# A nanobody against a flavodoxin-like domain

The starting design was a 121-residue nanobody directed at a flavodoxin-like domain-containing protein from an Atribacteria bacterium.

Target sequence: MNTLIVYYSRSGRTRKIANQIGLKIKSDIEEIKDKKNRSGIFGFINSGNEAHLKKTIPIDELEKDPSQYETVIIGTPIWANTLSTPIRSFLKEYQQKLKRVAFFCTSMGSDPKPVFLAMEKLAAQKPITVINITARDIKRMFHLEMVDKFVQDIKQANK

Starting nanobody: QVQLQESGGGLVQAGGSLRLSCTYSGQTDDDFAIGWFRQAPGKERETVATIDTFDGDTQYADAVKGRFTISRDNAKDTVYLEMNSLKPEDTAVYYCASGDPDGPPGYYDNWGQGTQVTVSS

Modelled complex:
């Protein structure tokens, strides 16, 4: 098992996709959790000011060490054209421990390109592959085939 | 496109009650969040209450807990805010908004025009 999935999920959509990828690629999985009551995403981002979304927040220390994996898959919901703040904090803190990366994001249809560019910059490397899965893809069951292709591309690159 | 329309605002004396309604249309996804926000003159807009339509999860601002109740009537595509024990500091324009439940509530994509609630002392 040479793959770790690291993700953040607020409503569970990203968690659902992370679990489906993990089953197919047989990875370890770690959910990033922000520290309870320290910075409070809900109370901090009340005004719609996008500058708050580019700040880091405290996150719990990971139980699984990313440096022990050949590939780390990183998943995030889209927050106002960028990645979620917990994943931003993870990428900034763990950048030097990431050997190879792949990204996925979830949304209700937002443009994923700025998100993947931001993640690439924060990870300081190009990802093996990326995938954006929308709520509509899930409702239409298209996400299952999309997950299969994403996993296939990662496996091919690791040969 | 998603359309949101608030109603039920008005003038009420302190200690009184109002029920706001938000009727929405054009929503094609089953899994979305909708909520009530308010903005008093000279203040930033703030979250009042939200409901996630997937599991019915609700959240409330501390200032309104125990006094306000958000609920949804799925058959009518309507979200309600029952406001009880109203205080003059509840005076604001109240907005209904909807968006991605995975995102922070203040960054919802679709906003109504607002309805005025005025609580007299």
């Amino acid at each position: 098992m040479n793959t770790l999935i690291v993700y953040y999920s607020r409503s569970g959509r990203t968690r659902k996709i992370a679990n489906q990828i993990g089953l197919k690629i047989k990875s370890d999985i770690e959910e990033i959790k922000d520290k309870k009551n320290r910075s409070g995403i809900f109370g901090f981002i009340n005004s719609g000011n996008e500058a708050h979304l580019k700040k880091t927040i405290p996150i719990d220390e990971l139980e699984k060490d990313p440096s022990q994996y050949e590939t780390v898959i990183i998943g995030t919901p889209i927050w106002a054209n960028t990645l979620s703040t917990p994943i931003r904090s993870f990428l900034k803190e763990y950048q030097q421990k990431l050997k190879r990366v792949a990204f996925f994001c979830t949304s209700m249809g937002s443009d994923p390109k700025p998100v993947f560019l931001a993640m690439e910059k924060l990870a300081a490397q190009k990802p093996i592959t990326v995938i954006n899965i929308t709520a509509r893809d899930i409702k239409r069951m298209f996400h299952l085939e999309m997950v299969d292709k994403f996993v296939q591309d990662i496996k091919q690159a690791n040969k | 496109q998603v359309q949101l329309q608030e109603s039920g605002g008005g003038l009420v004396q302190a200690g009184g009650s109002l029920r706001l309604s938000c009727t929405y249309s054009g929503q094609t996804d089953d899994d979305f969040a909708i909520g009530w926000f308010r903005q008093a003159p000279g203040k930033e807009r703030e979250t009042v209450a939200t409901i996630d339509t997937f599991d019915g999860d609700t959240q409330y601002a501390d200032a309104v807990k125990g006094r306000f109740t958000i609920s949804r009537d799925n058959a009518k595509d309507t979200v309600y805010l029952e406001m009880n024990s109203l205080k003059p500091e509840d005076t604001a324009v109240y907005y209904c908004a909807s968006g991605d439940p995975d995102g922070p509530p203040g960054y919802y994509d679709n906003w109504g025009q607002g309805t005025q609630v005025t609580v007299s002392s």

Numbering runs sequentially along each chain and follows no antibody scheme. All structures, and all judgments of whether a change raised, lowered or preserved binding, were computed rather than measured.

The nanobody sat mainly on its CDR3 loop. Its Asp102 reached the target's Arg10 and Ser11 and, like Asp100, formed a salt bridge with target Arg13. Binder Pro104, Pro105 and Tyr107 covered a target surface that included Phe42, Ile45, Leu53 and Trp79, while CDR1 met target Met108 and Lys139. Each round changed the best nanobody so far, called the template.

## Round 1

Gly99 was changed to Val, Pro101 to Gly and Pro105 to Ser. On the target, Gly99 had grazed Met108, Pro101 had met Arg10 and Ser11, and Pro105 had rested on Phe42.

Modeling suggested that the binder lost affinity. No reliable pose emerged, but removing both prolines may have left CDR3 too flexible.

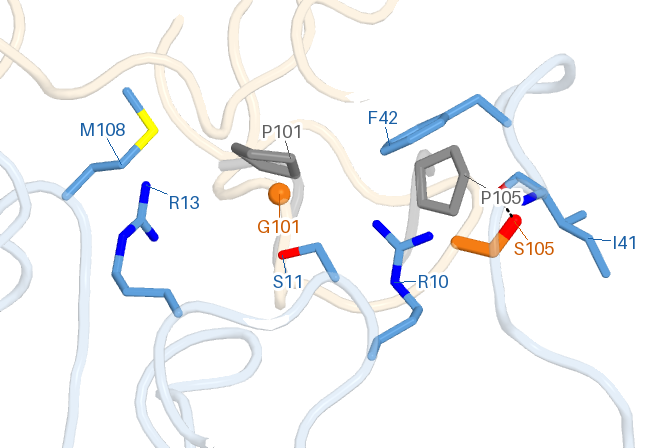
Pro101 to Gly and Pro105 to Ser near target Arg10, Ser11 and Phe42, with old side chains gray, new ones orange and target residues blue. Throughout, dashed lines are the polar contacts of just the one model drawn; the text goes by what most predictions agree on, which may be fewer bonds.

## Round 2

Asp30 was changed to Tyr, Phe32 to Pro and Asp100 to Leu. The aspartates had formed salt bridges with target Lys139 and Arg13, respectively, and Phe32 had brushed target Met108.

According to the model, these changes likely diminished binding greatly. The binder could not be placed with confidence, perhaps because it had lost acidic partners for a basic surface.

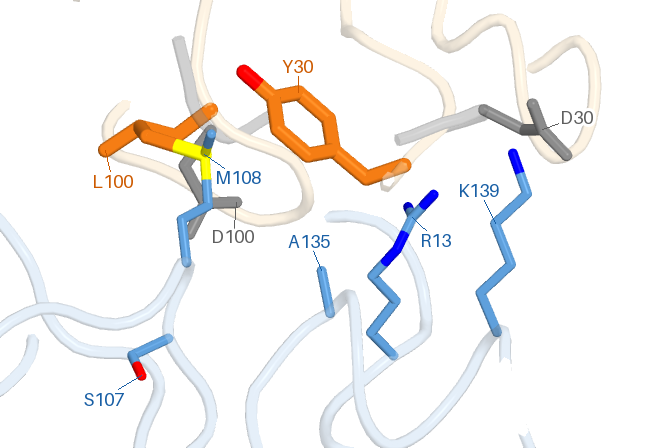
Asp100 to Leu and Asp30 to Tyr, with target Arg13, Met108 and Lys139.

## Round 3

Asp102 was changed to Glu, Gly103 to Ala and Gly106 to Glu. Asp102 had touched target Arg10, Ser11, Arg13, Pro77 and Trp79. Gly103 had hydrogen-bonded to target Arg10, and Gly106 had made only glancing contact.

The set was predicted to be strongly affinity-enhancing and became the template. Glu102 hydrogen-bonded to the target backbone from Arg10 through Thr14, and to the Ser9 and Thr14 side chains. Ala103 added contact with target Trp79, while Glu106 stayed peripheral and some contacts with target Ile45 and Asn46 lapsed. Glutamate's extra methylene probably carried the carboxylate deeper into the loop, where backbone amides and hydroxyls can cradle an anion, although this change was not tested alone.

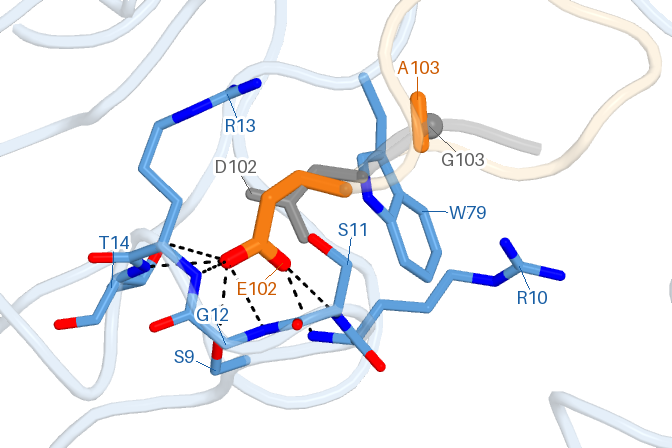
Asp102 to Glu and Gly103 to Ala, with target Ser9 through Thr14 and Trp79.

## Round 4

Phe32 was changed to Asn, Thr50 to Met and Tyr107 to Glu. On the target, Phe32 had lain against Met108, Thr50 near Phe42, and Tyr107 against Gly48 and Leu53.

Predicted binding went down sharply. In a shifted pose, Asn32 nearly lost target Met108, Met50 met target Ile41, and Glu107 reached target Trp79 and Ala80. Polar side chains were probably poor substitutes for rings on these nonpolar patches.

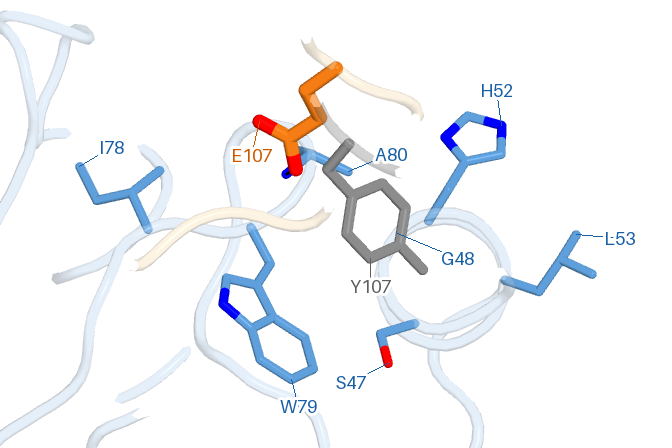
Tyr107 to Glu, with target Gly48, Leu53, Trp79 and Ala80.

## Round 5

Glu102 was changed to Met, Ala103 to Asp and Glu106 to Ile. Glu102 had occupied the target's Ser9–Thr14 loop, Ala103 had touched target Arg10 and Trp79, and Glu106 had skimmed target Ile41 and Ile45.

Modeling suggested a large loss of affinity, and it gave no dependable pose. Methionine cannot reproduce a carboxylate's hydrogen bonds, which plausibly contributed.

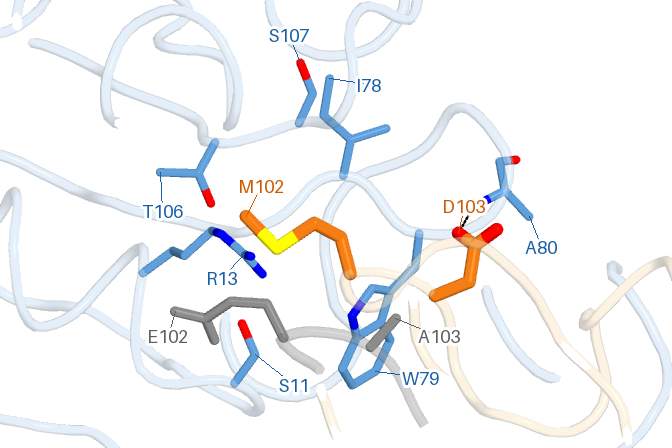
Glu102 to Met and Ala103 to Asp, with target Ser11, Arg13 and Trp79.

## Round 6

Thr28 was changed to Ile, Asp31 to Ser and Asp52 to Ser. Thr28 had hydrogen-bonded to target Arg136 and Lys139, Asp31 had formed a salt bridge with target Arg13, and Asp52 had grazed target Ser11.

By the model's account, the changes likely diminished binding. Ile28 and Ser52 found no lasting partners, and Ser31 only brushed target Arg13. Losing that charge pair may have outweighed a new one between binder Asp29 and target Lys139.

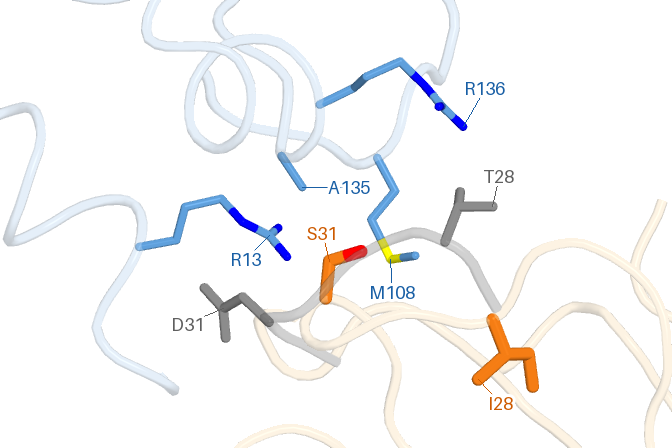
Asp31 to Ser and Thr28 to Ile, with target Arg13, Met108 and Arg136.

## Round 7

Asp31 was changed to Leu, Asp100 to Gln and Tyr107 to Ser. Both aspartates had paired with target Arg13, and the tyrosine had covered target Gly48 and Leu53.

The computed verdict was strongly affinity-reducing. With no trustworthy pose, the cause remained uncertain, but the changes removed both complementary charge and nonpolar bulk.

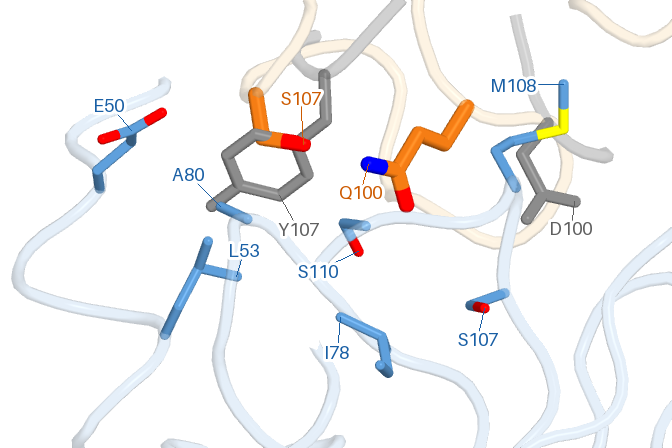
Asp100 to Gln and Tyr107 to Ser, with target Leu53, Ala80 and Met108.

## Round 8

Asp31 was changed to Glu and Pro104 to Ile. The aspartate had held target Arg13, and the proline had rested on target Trp79.

Binding went down in the prediction. Ile104 touched target Phe42 as well as Trp79, but Glu31 lost the salt bridge despite keeping its charge. Side-chain length may therefore have mattered at position 31, or proline's rigidity at 104.

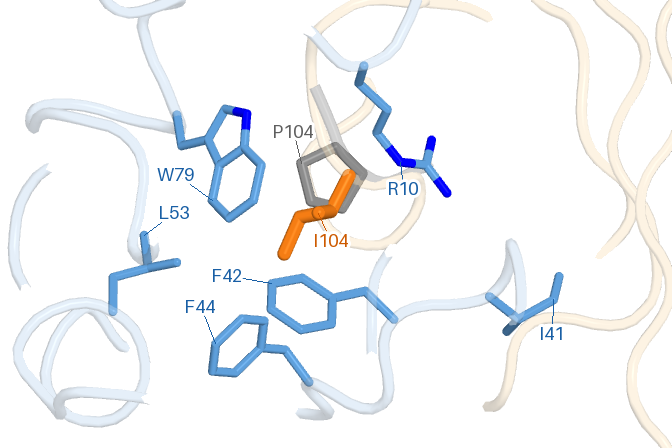
Pro104 to Ile, with target Arg10, Phe42 and Trp79.

## Round 9

Asp31 was changed to Phe and Glu102 back to Asp. The former had paired with target Arg13, and the latter had bonded along the target's Ser9–Thr14 loop.

Modeling suggested that the binder lost much of its affinity. Phe31 lay against target Met108, Ala135 and Lys139 instead of Arg13. Asp102 formed a salt bridge with that arginine but no hydrogen bonds to the loop's backbone, consistent with insufficient reach.

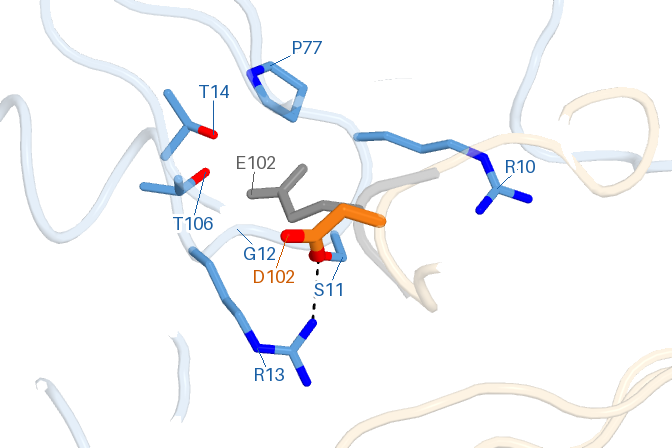
Glu102 to Asp, with target Arg10 through Thr14 and Pro77.

## Round 10

Thr28 was changed to Ile and Tyr107 to Phe. Thr28 had bonded to target Arg136 and Lys139, and Tyr107 had leaned on target Gly48 and Leu53.

According to the model, the pair likely had little effect on binding, and the template was kept. Phe107 preserved the ring's contacts, while Ile28 made no stable ones. The tyrosine hydroxyl and Thr28's hydrogen bonds thus appeared dispensable, pointing to the other changes in round 6 as the likelier cause of that loss.

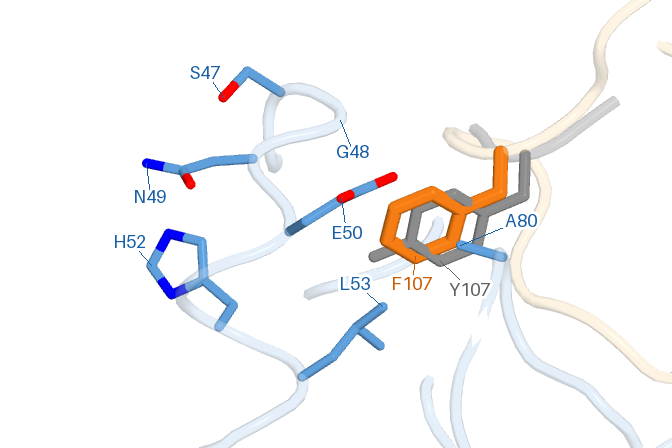
Tyr107 to Phe, with target Gly48, Asn49 and Leu53.

## Round 11

Asp31 was changed to Ile, Glu102 to Asp and Glu106 to Asp. On the target, they had respectively held Arg13, filled the Ser9–Thr14 loop, and brushed Ile41 and Ile45.

The model marked the set as strongly affinity-reducing and found no convincing pose. As in round 9, shortening residue 102 while removing the charge at 31 probably weakened the grip around target Arg13.

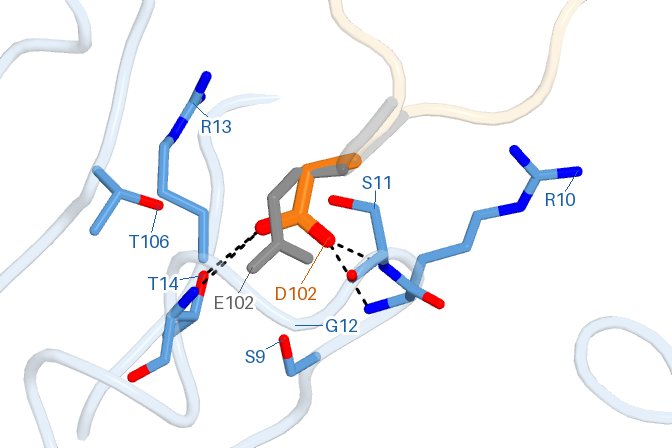
Glu102 to Asp, with target Ser9 through Thr14.

## Round 12

Gln59 was changed to Lys and Tyr107 to Leu. Gln59, in CDR2, had rested on target Phe42, and Tyr107 on target Gly48 and Leu53.

Predicted binding went up, and both changes entered the template. Lys59 stayed against target Phe42, while Leu107 moved onto target Trp79. Leucine may have fitted the indole well, and lysine can interact favorably with an aromatic ring, but their contributions were not separated.

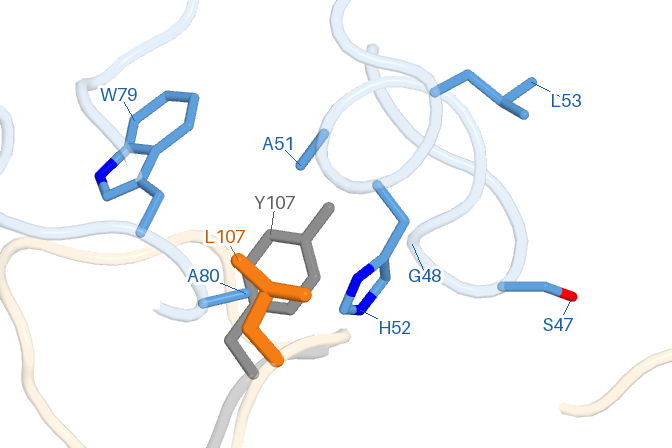
Tyr107 to Leu, with target Gly48, Leu53 and Trp79.

## Round 13

Asp31 was changed to Trp, Asp100 to Asn and Pro105 to Tyr. The aspartates had shared target Arg13, and the proline had lain against target Arg10.

Modeling suggested a steep loss of affinity. Trp31 still touched target Arg13 and Asn100 still touched target Met108, but the salt bridges were gone, and Tyr105 had no steady partner. Contact alone apparently could not replace charge pairing, though the missing proline may also have counted.

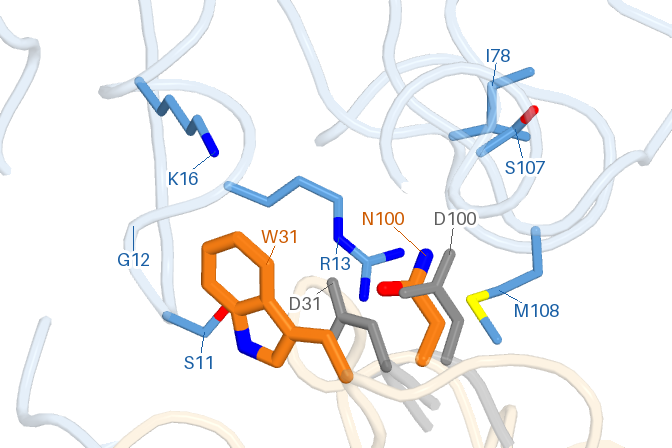
Asp31 to Trp and Asp100 to Asn, with target Arg13 and Met108.

## Round 14

Pro105 was changed to Gly and Leu107 to Val. They had touched target Arg10 and Trp79, respectively.

From what the model showed, the pair likely diminished binding severely. Both contacts vanished, the pose shifted, and binder Asp31 and Glu102 lost some hydrogen bonding. A looser backbone and a shorter side chain may have unsettled the wider interface.

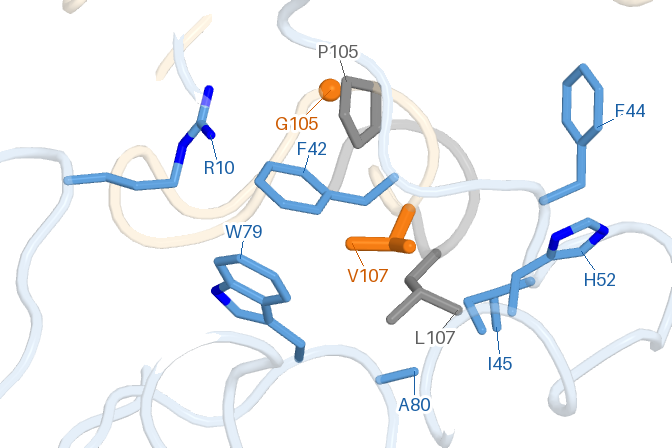
Leu107 to Val and Pro105 to Gly, with target Arg10, Trp79 and Ala80.

## Round 15

Phe32 was changed to Val, Gly99 to Ala and Pro101 to His. Phe32 and, faintly, Gly99 had touched target Met108, while Pro101 had sat on target Ser11.

The prediction classed the set as strongly affinity-reducing. Val32 kept its partner and the His101 backbone bonded to target Arg10, but the binder moved and its Asp29, Asp30 and Asp31 lost contacts. Altered loop shape may have displaced CDR1.

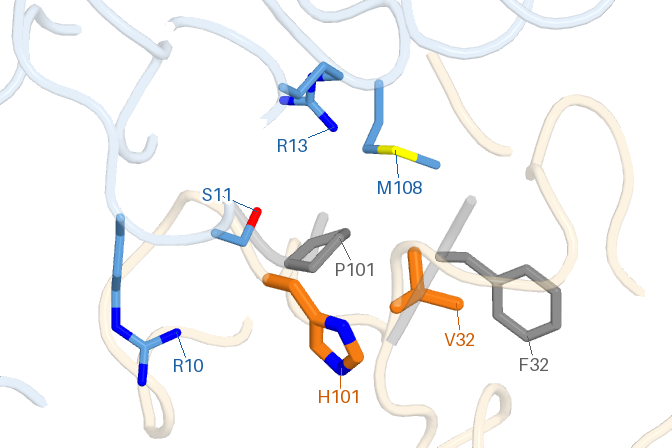
Pro101 to His and Phe32 to Val, with target Arg10, Ser11 and Met108.

## Round 16

Gln27 was changed to Leu, Thr50 to Ser and Pro105 to Ile. Gln27 had grazed target Met108, Thr50 had skimmed target Phe42, and Pro105 had rested on target Arg10.

Computed binding went down. Leu27 and Ser50 made no persistent contact, and Ile105 only brushed target Phe42. The proline, which had the firmest contact, seemed the likeliest loss to matter.

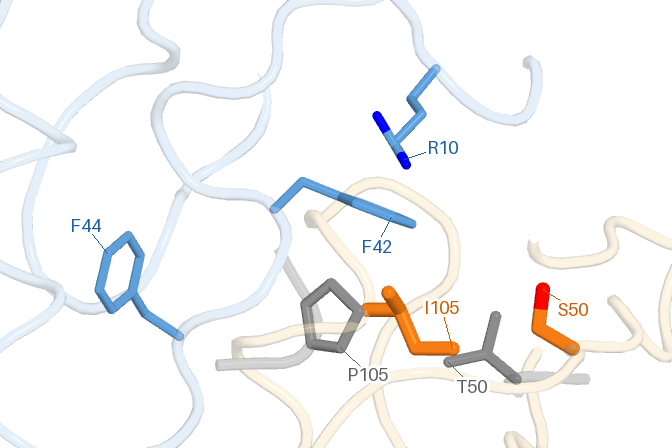
Pro105 to Ile and Thr50 to Ser, with target Arg10, Phe42 and Phe44.

## Round 17

Asp30 was changed to Tyr and Glu102 to Leu. Asp30 had touched target Lys139, and Glu102 had hydrogen-bonded throughout the target's Ser9–Thr14 loop.

Modeling suggested that affinity fell greatly, and no pose was reliable. Leucine presumably left the loop's hydrogen-bond donors without an acceptor.

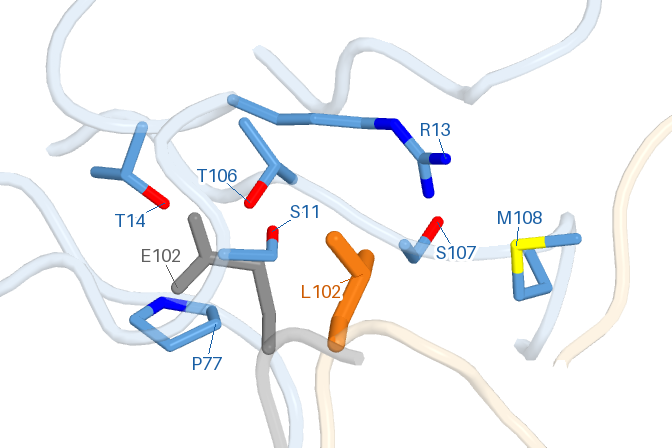
Glu102 to Leu, with target Ser11, Arg13, Thr14 and Pro77.

## What the target wants from a binder

The best design came from round 12 and carried Gln59 to Lys, Asp102 to Glu, Gly103 to Ala, Gly106 to Glu and Tyr107 to Leu. It had a confidently modeled interface and was predicted to bind far better than the starting nanobody.

Final nanobody: QVQLQESGGGLVQAGGSLRLSCTYSGQTDDDFAIGWFRQAPGKERETVATIDTFDGDTKYADAVKGRFTISRDNAKDTVYLEMNSLKPEDTAVYYCASGDPEAPPELYDNWGQGTQVTVSS

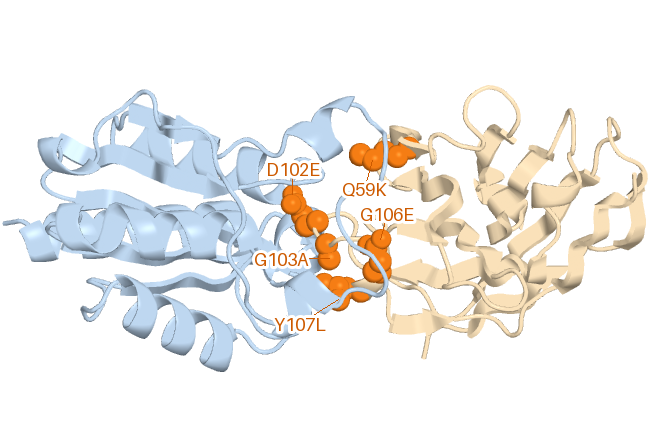
The final complex, with the target pale blue, the binder pale orange and side chains that differ from the start as orange spheres.

Because changes always came in groups, preferences at single positions remained inferences. The predictions favored glutamate at binder position 102, long enough to seat its carboxylate in the target's Ser9–Thr14 loop, and aspartates at 31 and 100 to pair with target Arg13. Around this polar center they favored close packing, with binder Phe32 on target Met108, binder Pro104 and Leu107 on target Trp79, and binder Thr47 and Lys59 on target Phe42.

The predictions disfavored designs with a shorter or nonpolar residue at 102, a replacement for Asp31 or Asp100, or a small or charged residue at 107. They also disfavored every design that gave up Pro101, Pro104 or Pro105, which probably held CDR3 in the shape this site required.